# Designing a minibinder against an HNH endonuclease

Target, an HNH endonuclease: MKLTKIQRAELKQKFGGHCAYCGELLGDKWHADHLIAVVRDIETGKPSKPENDVIENLVPTCTACNHNKRSMSLEAWRDLLAHYRDVQVIRDCSQVRHLVRFGLVKFIQEPIVFYFEKMGIPEAILEAERHG

Starting binder: GKLSEEELEDYRIDLMQYLYYYYGQNADGSPSSHSIADSAINAKLDSMSVDQKNELFQKYKAWFARENA

Folding the sequences together gives this model.
Amino acid sequence: MKLTKIQRAELKQKFGGHCAYCGELLGDKWHADHLIAVVRDIETGKPSKPENDVIENLVPTCTACNHNKRSMSLEAWRDLLAHYRDVQVIRDCSQVRHLVRFGLVKFIQEPIVFYFEKMGIPEAILEAERHG
Amino acid sequence: GKLSEEELEDYRIDLMQYLYYYYGQNADGSPSSHSIADSAINAKLDSMSVDQKNELFQKYKAWFARENA
């Protein structure tokens, strides 16, 4: 979907000028992302749920979140972020293991909650995303 | 070395991340804004032999190193 300049400006402000996911203030470079997936068939590359390609389903994201999430569903990405914290950095980085052992780093064991989820997005949208 | 089937399972989420990256690129190499179904990624990974998963693991490591350079 292509957005007009006015539509793009409105999208950037959808969460007060913050990234829908991490909550960092958006700069000049940011991306539109689909909240409820427009699913892509890996064999044909064609969308299988084109009805979700509507402006109401878009959220503004920072480059870091857009790049890390890529083509993942929100639930797959939530699992990846938890995996980073709970497994990967400890498994793969001795500096992290030392810092944790000396009590200089502690990981917050709270559930991964995205900024838009904290901002009271309608439950119907959240329920559809969790199934989709 | 090659990882065993059990060791490869410890890297399942890592390998899935690479598959989302690999299949989530547009023809021009840019990231797609469209999601890929989790079931499609799981089915692709589950279809691979131990040897194929080890090849995938080497691609993942090279990719992850580039992403974090």

All structures and changes in binding described here are computational predictions, and none has been checked by experiment.

## Helix 1 and the start of helix 2

Trial 1 makes the replacement Y21A, and predicted binding is essentially unchanged. The tyrosine in binder helix 1 lies against target R70, and alanine still reaches that residue, so the ring appears dispensable. The starting design remains the running best.

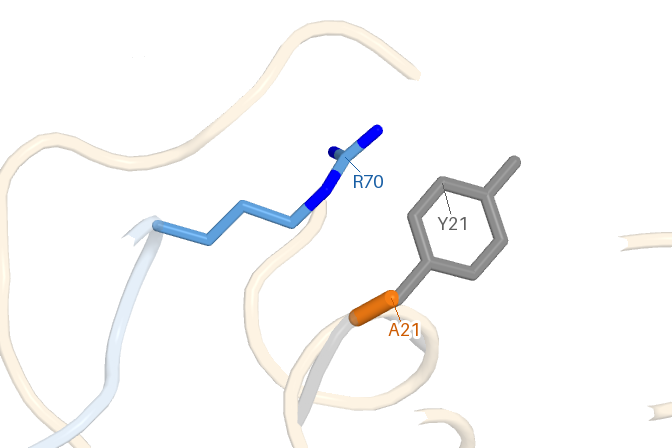
Y21A beside target R70, with the old side chain in gray, the new one in orange and target residues in blue. Throughout, dashed lines are the polar contacts of just the one model drawn; some don't hold up in repeat predictions, and the text doesn't count them.

Trial 2 tries D14E, which strengthens predicted binding. Like aspartate, glutamate in helix 1 hydrogen-bonds to target H83 and forms a salt bridge with R91, despite the nearby negative charge of D92. Its extra methylene also brings it against target Q88, so longer reach with the same charge is a plausible reason for the gain. D14E is carried forward.

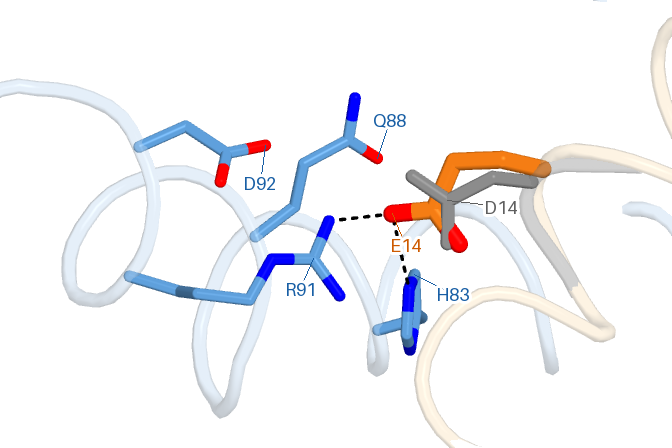
D14E among target H83, Q88, R91 and D92.

With Y11L in trial 3, predicted binding holds level. The helix 1 tyrosine rests on target R91, whereas leucine only grazes it. That packing seems to matter little, although a new contact between binder I36 and target I42 may offset its loss. Y11 stays.

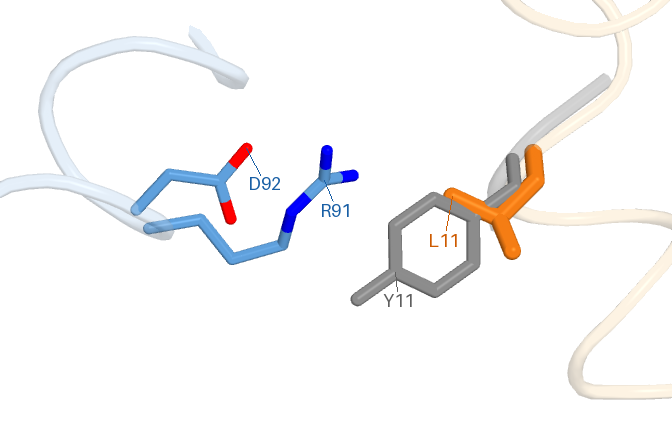
Y11L near target R91 and D92.

Trial 4, D38V, also leaves predicted binding about where it was. The aspartate in helix 2 hydrogen-bonds to target S73, while valine makes no lasting contact, suggesting that this bond is not essential. The running best keeps D38.

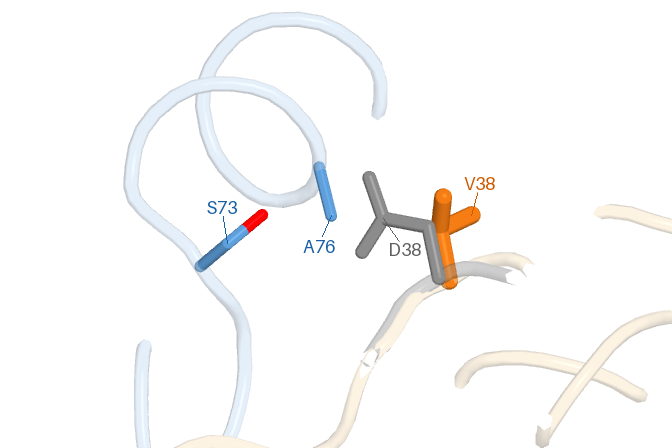
D38V near target S73 and A76.

## The binder loop and its flanking helices

Trial 5 combines Y20N, P31H and H34F, and predicted binding is stronger. At position 20 in helix 1, asparagine gives up the tyrosine's packing against target A76 but hydrogen-bonds to the backbone of S71 and M72. In the loop, H31 packs against and hydrogen-bonds to target R70, which proline scarcely reached. Binder F34 extends the histidine's contact with target V38 to include H34, R40, P47 and D53. Better backbone pairing and broader packing could both help, but their shares cannot be separated. All three replacements enter the running best.

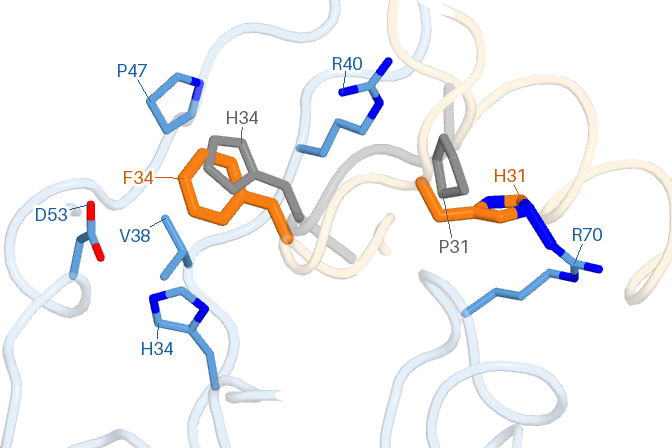
Binder H34F and P31H with target H34, V38, R40, P47, D53 and R70.

Trial 6 introduces E14R, N26S and A40Q. Predicted binding is much weaker, and the binder has no reliable placement on the target. In the running best, E14 pairs with target R91, loop residue N26 hydrogen-bonds to target R40, and A40 in helix 2 sits against target I42. Charge repulsion, lost reach and crowding are the respective possibilities, but none is isolated. The set is dropped.

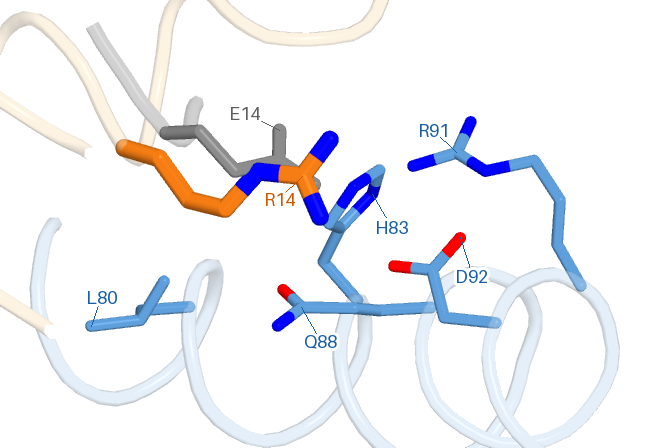
E14R with target L80, H83, Q88, R91 and D92.

In trial 7, E14D, F34E and S35A together weaken predicted binding. D14 keeps the salt bridge but loses contact with target Q88. E34 touches only target V38, abandoning the rest of the phenylalanine's patch, which includes the acidic D53. In the loop, A35 retains backbone pairing with target R40 and packs against A37 and S73, but lacks serine's hydrogen bond to the M72 backbone. Lost packing at positions 14 and 34 is a reasonable suspect, though the effects are mixed. None is kept.

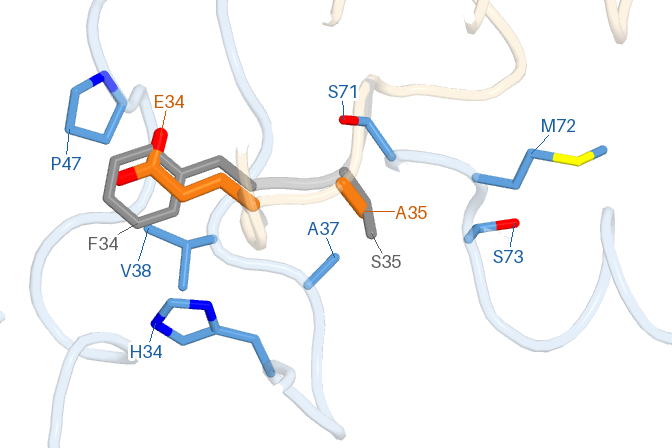
Binder S35A and F34E with target H34, A37, V38, P47, S71, M72 and S73.

Trial 8 tests F34M, with no appreciable change in predicted binding. Methionine loses target H34 and D53 but still covers V38, R40 and P47, and adds a backbone hydrogen bond to S71. A large, flexible hydrophobic side chain can apparently stand in for the ring. F34 remains.

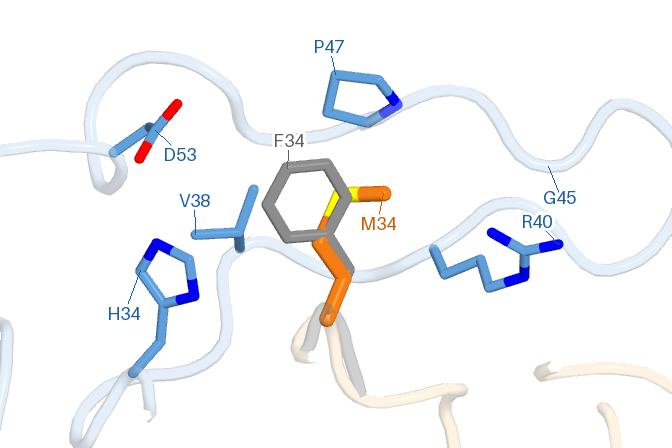
Binder F34M with target H34, V38, R40, P47 and D53.

## Helix 3 opposite target Q88

For Y60T, in trial 9, predicted binding is far weaker. The helix 3 tyrosine hydrogen-bonds to target Q88, while the short threonine makes no stable target contact. Binder E14 also loses Q88, and the hydrogen bonds from binder N26 to target R40 and binder H31 to target R70 disappear. Although new backbone bonds form, these scattered losses suggest that Y60 helps position the binder as a whole. The replacement is set aside.

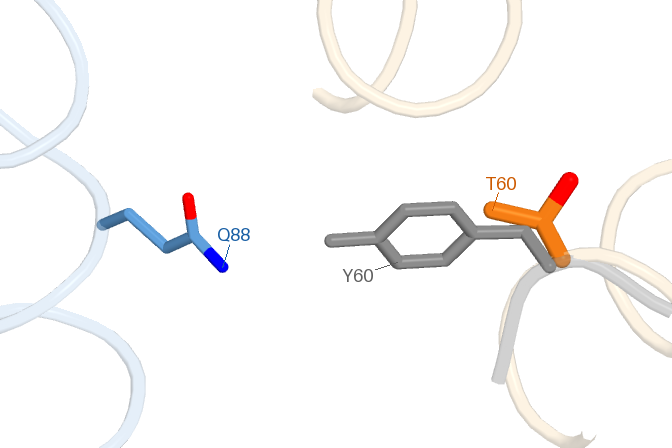
Y60T opposite target Q88.

Trial 10 tries Y60Q at the same site and gives weaker predicted binding, though the drop is smaller than with threonine. Glutamine can form hydrogen bonds, yet it too fails to hold target Q88. Polarity alone seems insufficient without the reach and rigidity of tyrosine, so Y60 stays.

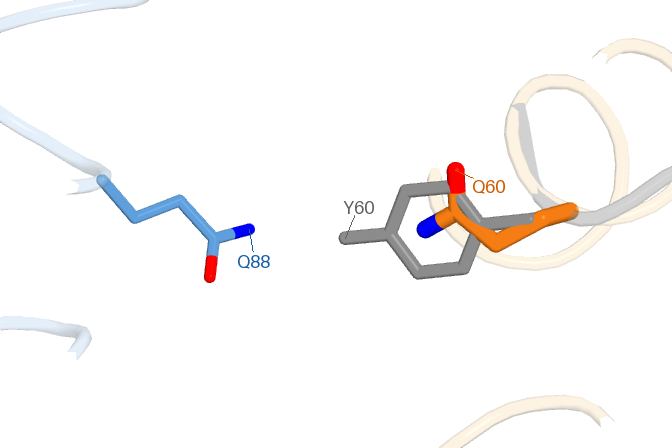
Y60Q opposite target Q88.

## Around target S71 and H83

Trial 11 brings together Q17M, N20Y and I36L, and predicted binding weakens sharply, leaving no trustworthy model of the complex. Methionine cannot reproduce the hydrogen bond from Q17 in helix 1 to target Y84. Tyrosine removes the N20 amide that meets the target backbone at S71 and M72. Leucine reshapes a loop residue that lies against target R40, I42 and S71. Any of these could contribute, and none is retained.

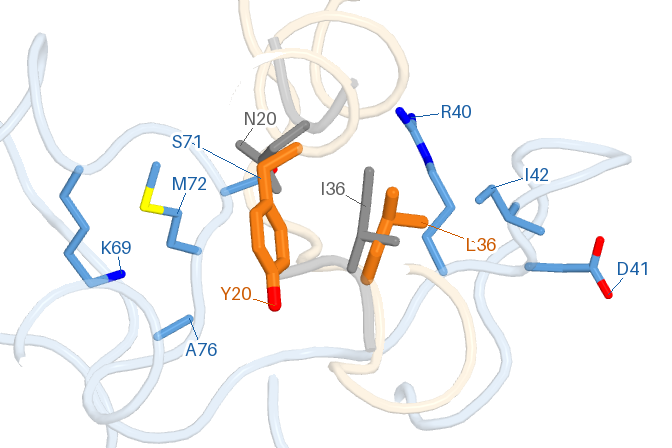
N20Y and I36L with target R40, I42, S71, M72 and A76.

Predicted binding is weaker with D38H, the replacement in trial 12. Histidine trades the hydrogen bond to target S73 for packing against A76. Binder N20 also loses its bond to the target M72 backbone, and binder I36 loses target I42. Since valine gives up the S73 bond at no evident cost, the likelier problem is that the larger ring displaces neighboring contacts. D38 stays.

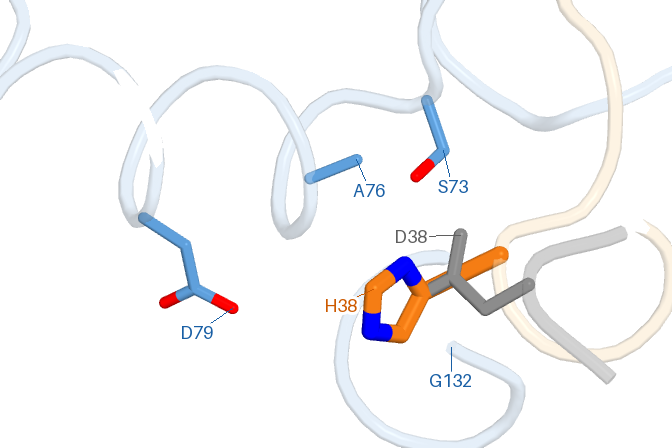
D38H near target S73, A76 and D79.

Trial 13 makes the replacement E14K, and predicted binding becomes much weaker. Lysine still lies against target H83 and Q88 and even hydrogen-bonds to Q88, but the R91 salt bridge and H83 hydrogen bond are gone. Nearby helix 1 contacts rearrange as well. Pairing with target R91 evidently matters more here than avoiding the negative charge of D92, and E14 is retained.

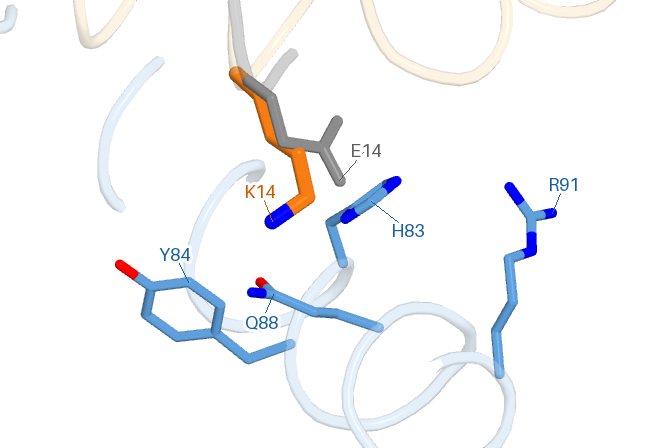
E14K among target H83, Y84, Q88 and R91.

Trial 14 applies S35A alone, and predicted binding is stronger. Alanine keeps the backbone pairing with target R40 but loses the hydrogen bond to the M72 backbone, while binder H31 loses its bond to target R70. These contacts do not explain the gain. The result does suggest that the decline in trial 7 comes from E14D, F34E or both. S35A joins the running best.

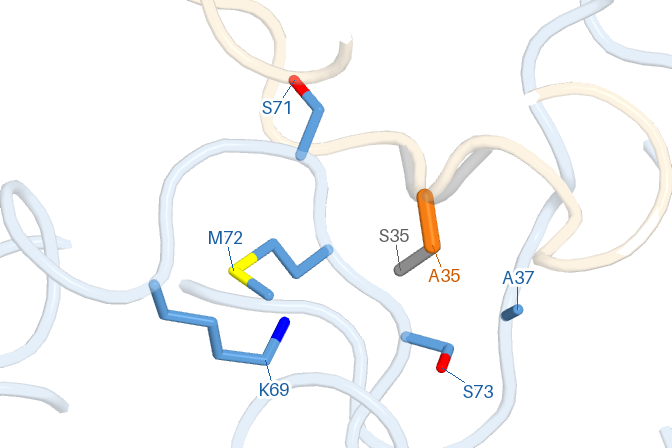
S35A near target A37, K69, S71, M72 and S73.

## Around target R40 and R91

Trial 15 combines D10A, F34I and I36L, giving far weaker predicted binding. A10 in helix 1 loses the backbone hydrogen bond to target R91. I34 keeps target V38 and R40, adding a backbone bond to the latter, but misses H34 and P47. L36 no longer packs against target I42 or S71. Binder Y23, Q25 and N26 all lose their hydrogen bonds to target R40, which suggests a disturbed loop without showing which replacement causes it. All three are discarded.

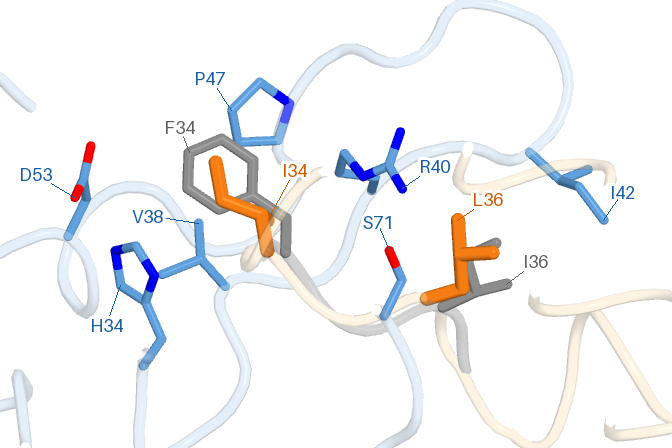
Binder F34I and I36L with target H34, V38, R40, I42, P47 and S71.

Trial 16, F64Y, makes no clear difference to predicted binding. Both rings sit in helix 3 at the fringe of target Q88, and the added hydroxyl finds no target partner. The running best keeps F64.

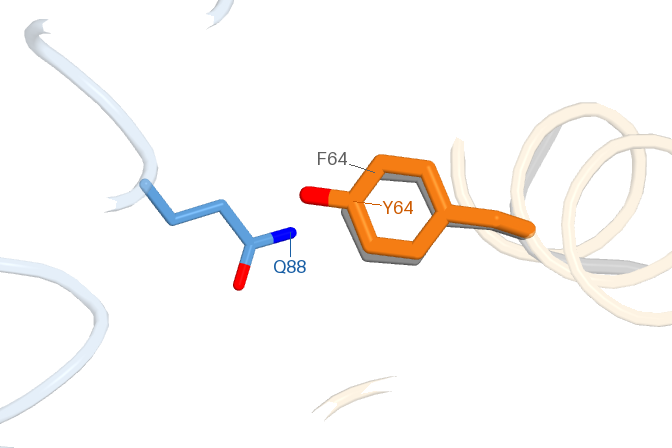
F64Y near target Q88.

With Y11T, E14Q and F64L in trial 17, predicted binding is weaker. T11 only brushes target R91, and L64 loses even the faint contact with Q88. Q14 preserves packing against target H83 and Q88, but exchanges the R91 salt bridge for a hydrogen bond and loses the bond to H83. Earlier replacements at 11 and 64 are tolerated, so the missing charge is the leading suspect, though it is not isolated. The running best is unchanged.

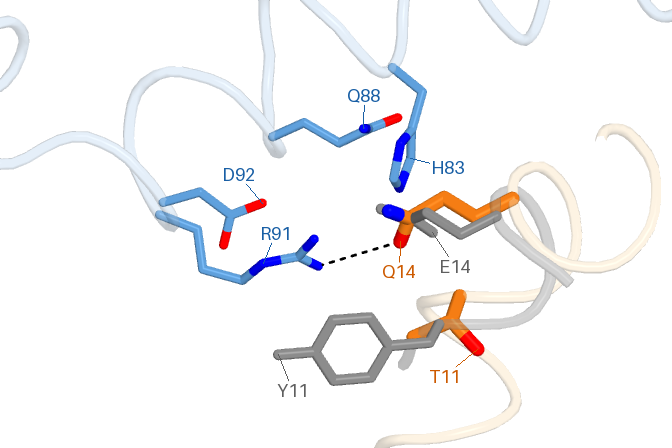
E14Q and Y11T with target H83, Q88, R91 and D92.

Trial 18 tests I36L by itself, and predicted binding is much weaker. Leucine still touches target R40 and I42 but loses both packing and backbone pairing with S71. The hydrogen bonds from binder N20 to target M72 and binder N26 to target R40 also go, as does the salt bridge from binder K44 to target E43. The two side chains are isomers, so isoleucine's branching next to the backbone probably helps shape the loop. This replacement could account for much of the decline in trials 11 and 15. I36 stays.

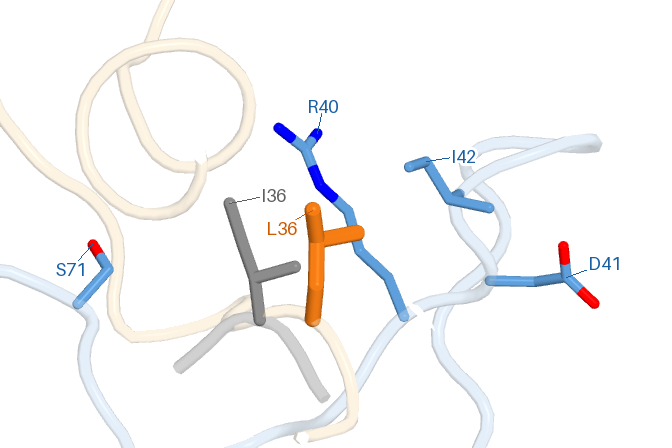
I36L with target R40, D41, I42 and S71.

Trial 19 introduces G24P, N26I and I36R. Predicted binding is far weaker, and no dependable bound arrangement emerges. Proline constrains the end of helix 1, where glycine lies just within reach of target R40 and S71. Isoleucine at 26 cannot make asparagine's side-chain hydrogen bond to target R40, and arginine at 36 would put a positive charge beside that same residue. The causes cannot be separated, and the set is dropped.

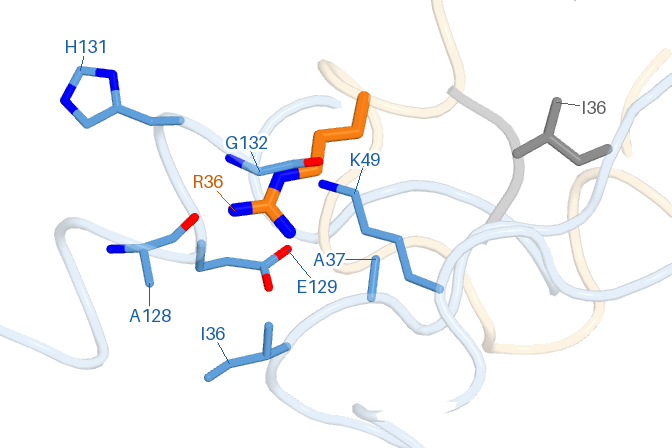
Binder I36R, with the variant laid onto the earlier design's pose, shown with target I36, A37, K49, E129 and H131.

## What the target wants from a binder

The best design overall comes from trial 14 and carries D14E, Y20N, P31H, H34F and S35A. Its predicted binding is much stronger than that of the starting design, and its interface is modelled with confidence.

Best design: GKLSEEELEDYRIELMQYLNYYYGQNADGSHSSFAIADSAINAKLDSMSVDQKNELFQKYKAWFARENA

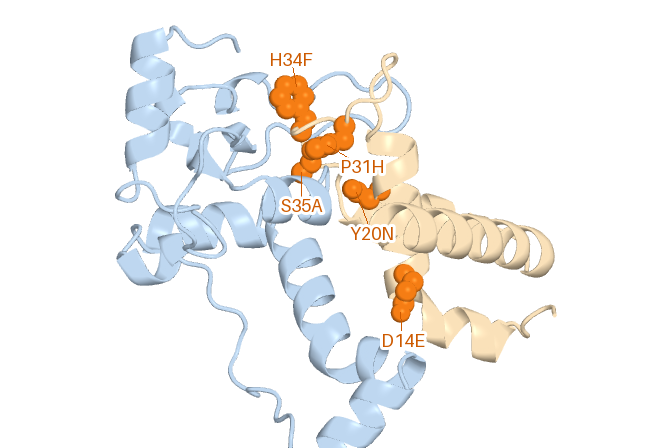
The whole complex, with the target in pale blue, the binder in pale orange and side chains that differ from the start as orange spheres.

At the target surface formed by H83, Q88 and R91, the predictions favor a long acidic side chain at binder position 14 and tyrosine at 60. Glutamate outperforms aspartate, and reversing the charge is costly. Neither threonine nor glutamine substitutes for the tyrosine.

Around target V38, R40, I42 and S71, they favor a loop that pairs with the target backbone, with isoleucine at binder position 36, alanine at 35 and a large hydrophobic residue, phenylalanine or methionine, at 34. Binder N20 and H31 belong to a favorable combination, but their separate value is unknown. Binder Q17 and N26 hydrogen-bond to target Y84 and R40 and are reasonable to retain, although neither is tested alone.

Binder positions 11, 21 and 64 tolerate the single replacements tried, and 38 accepts valine but not histidine. Above all, the predictions favor avoiding a positive charge at 14, a shorter side chain at 60 and even the conservative change to leucine at 36.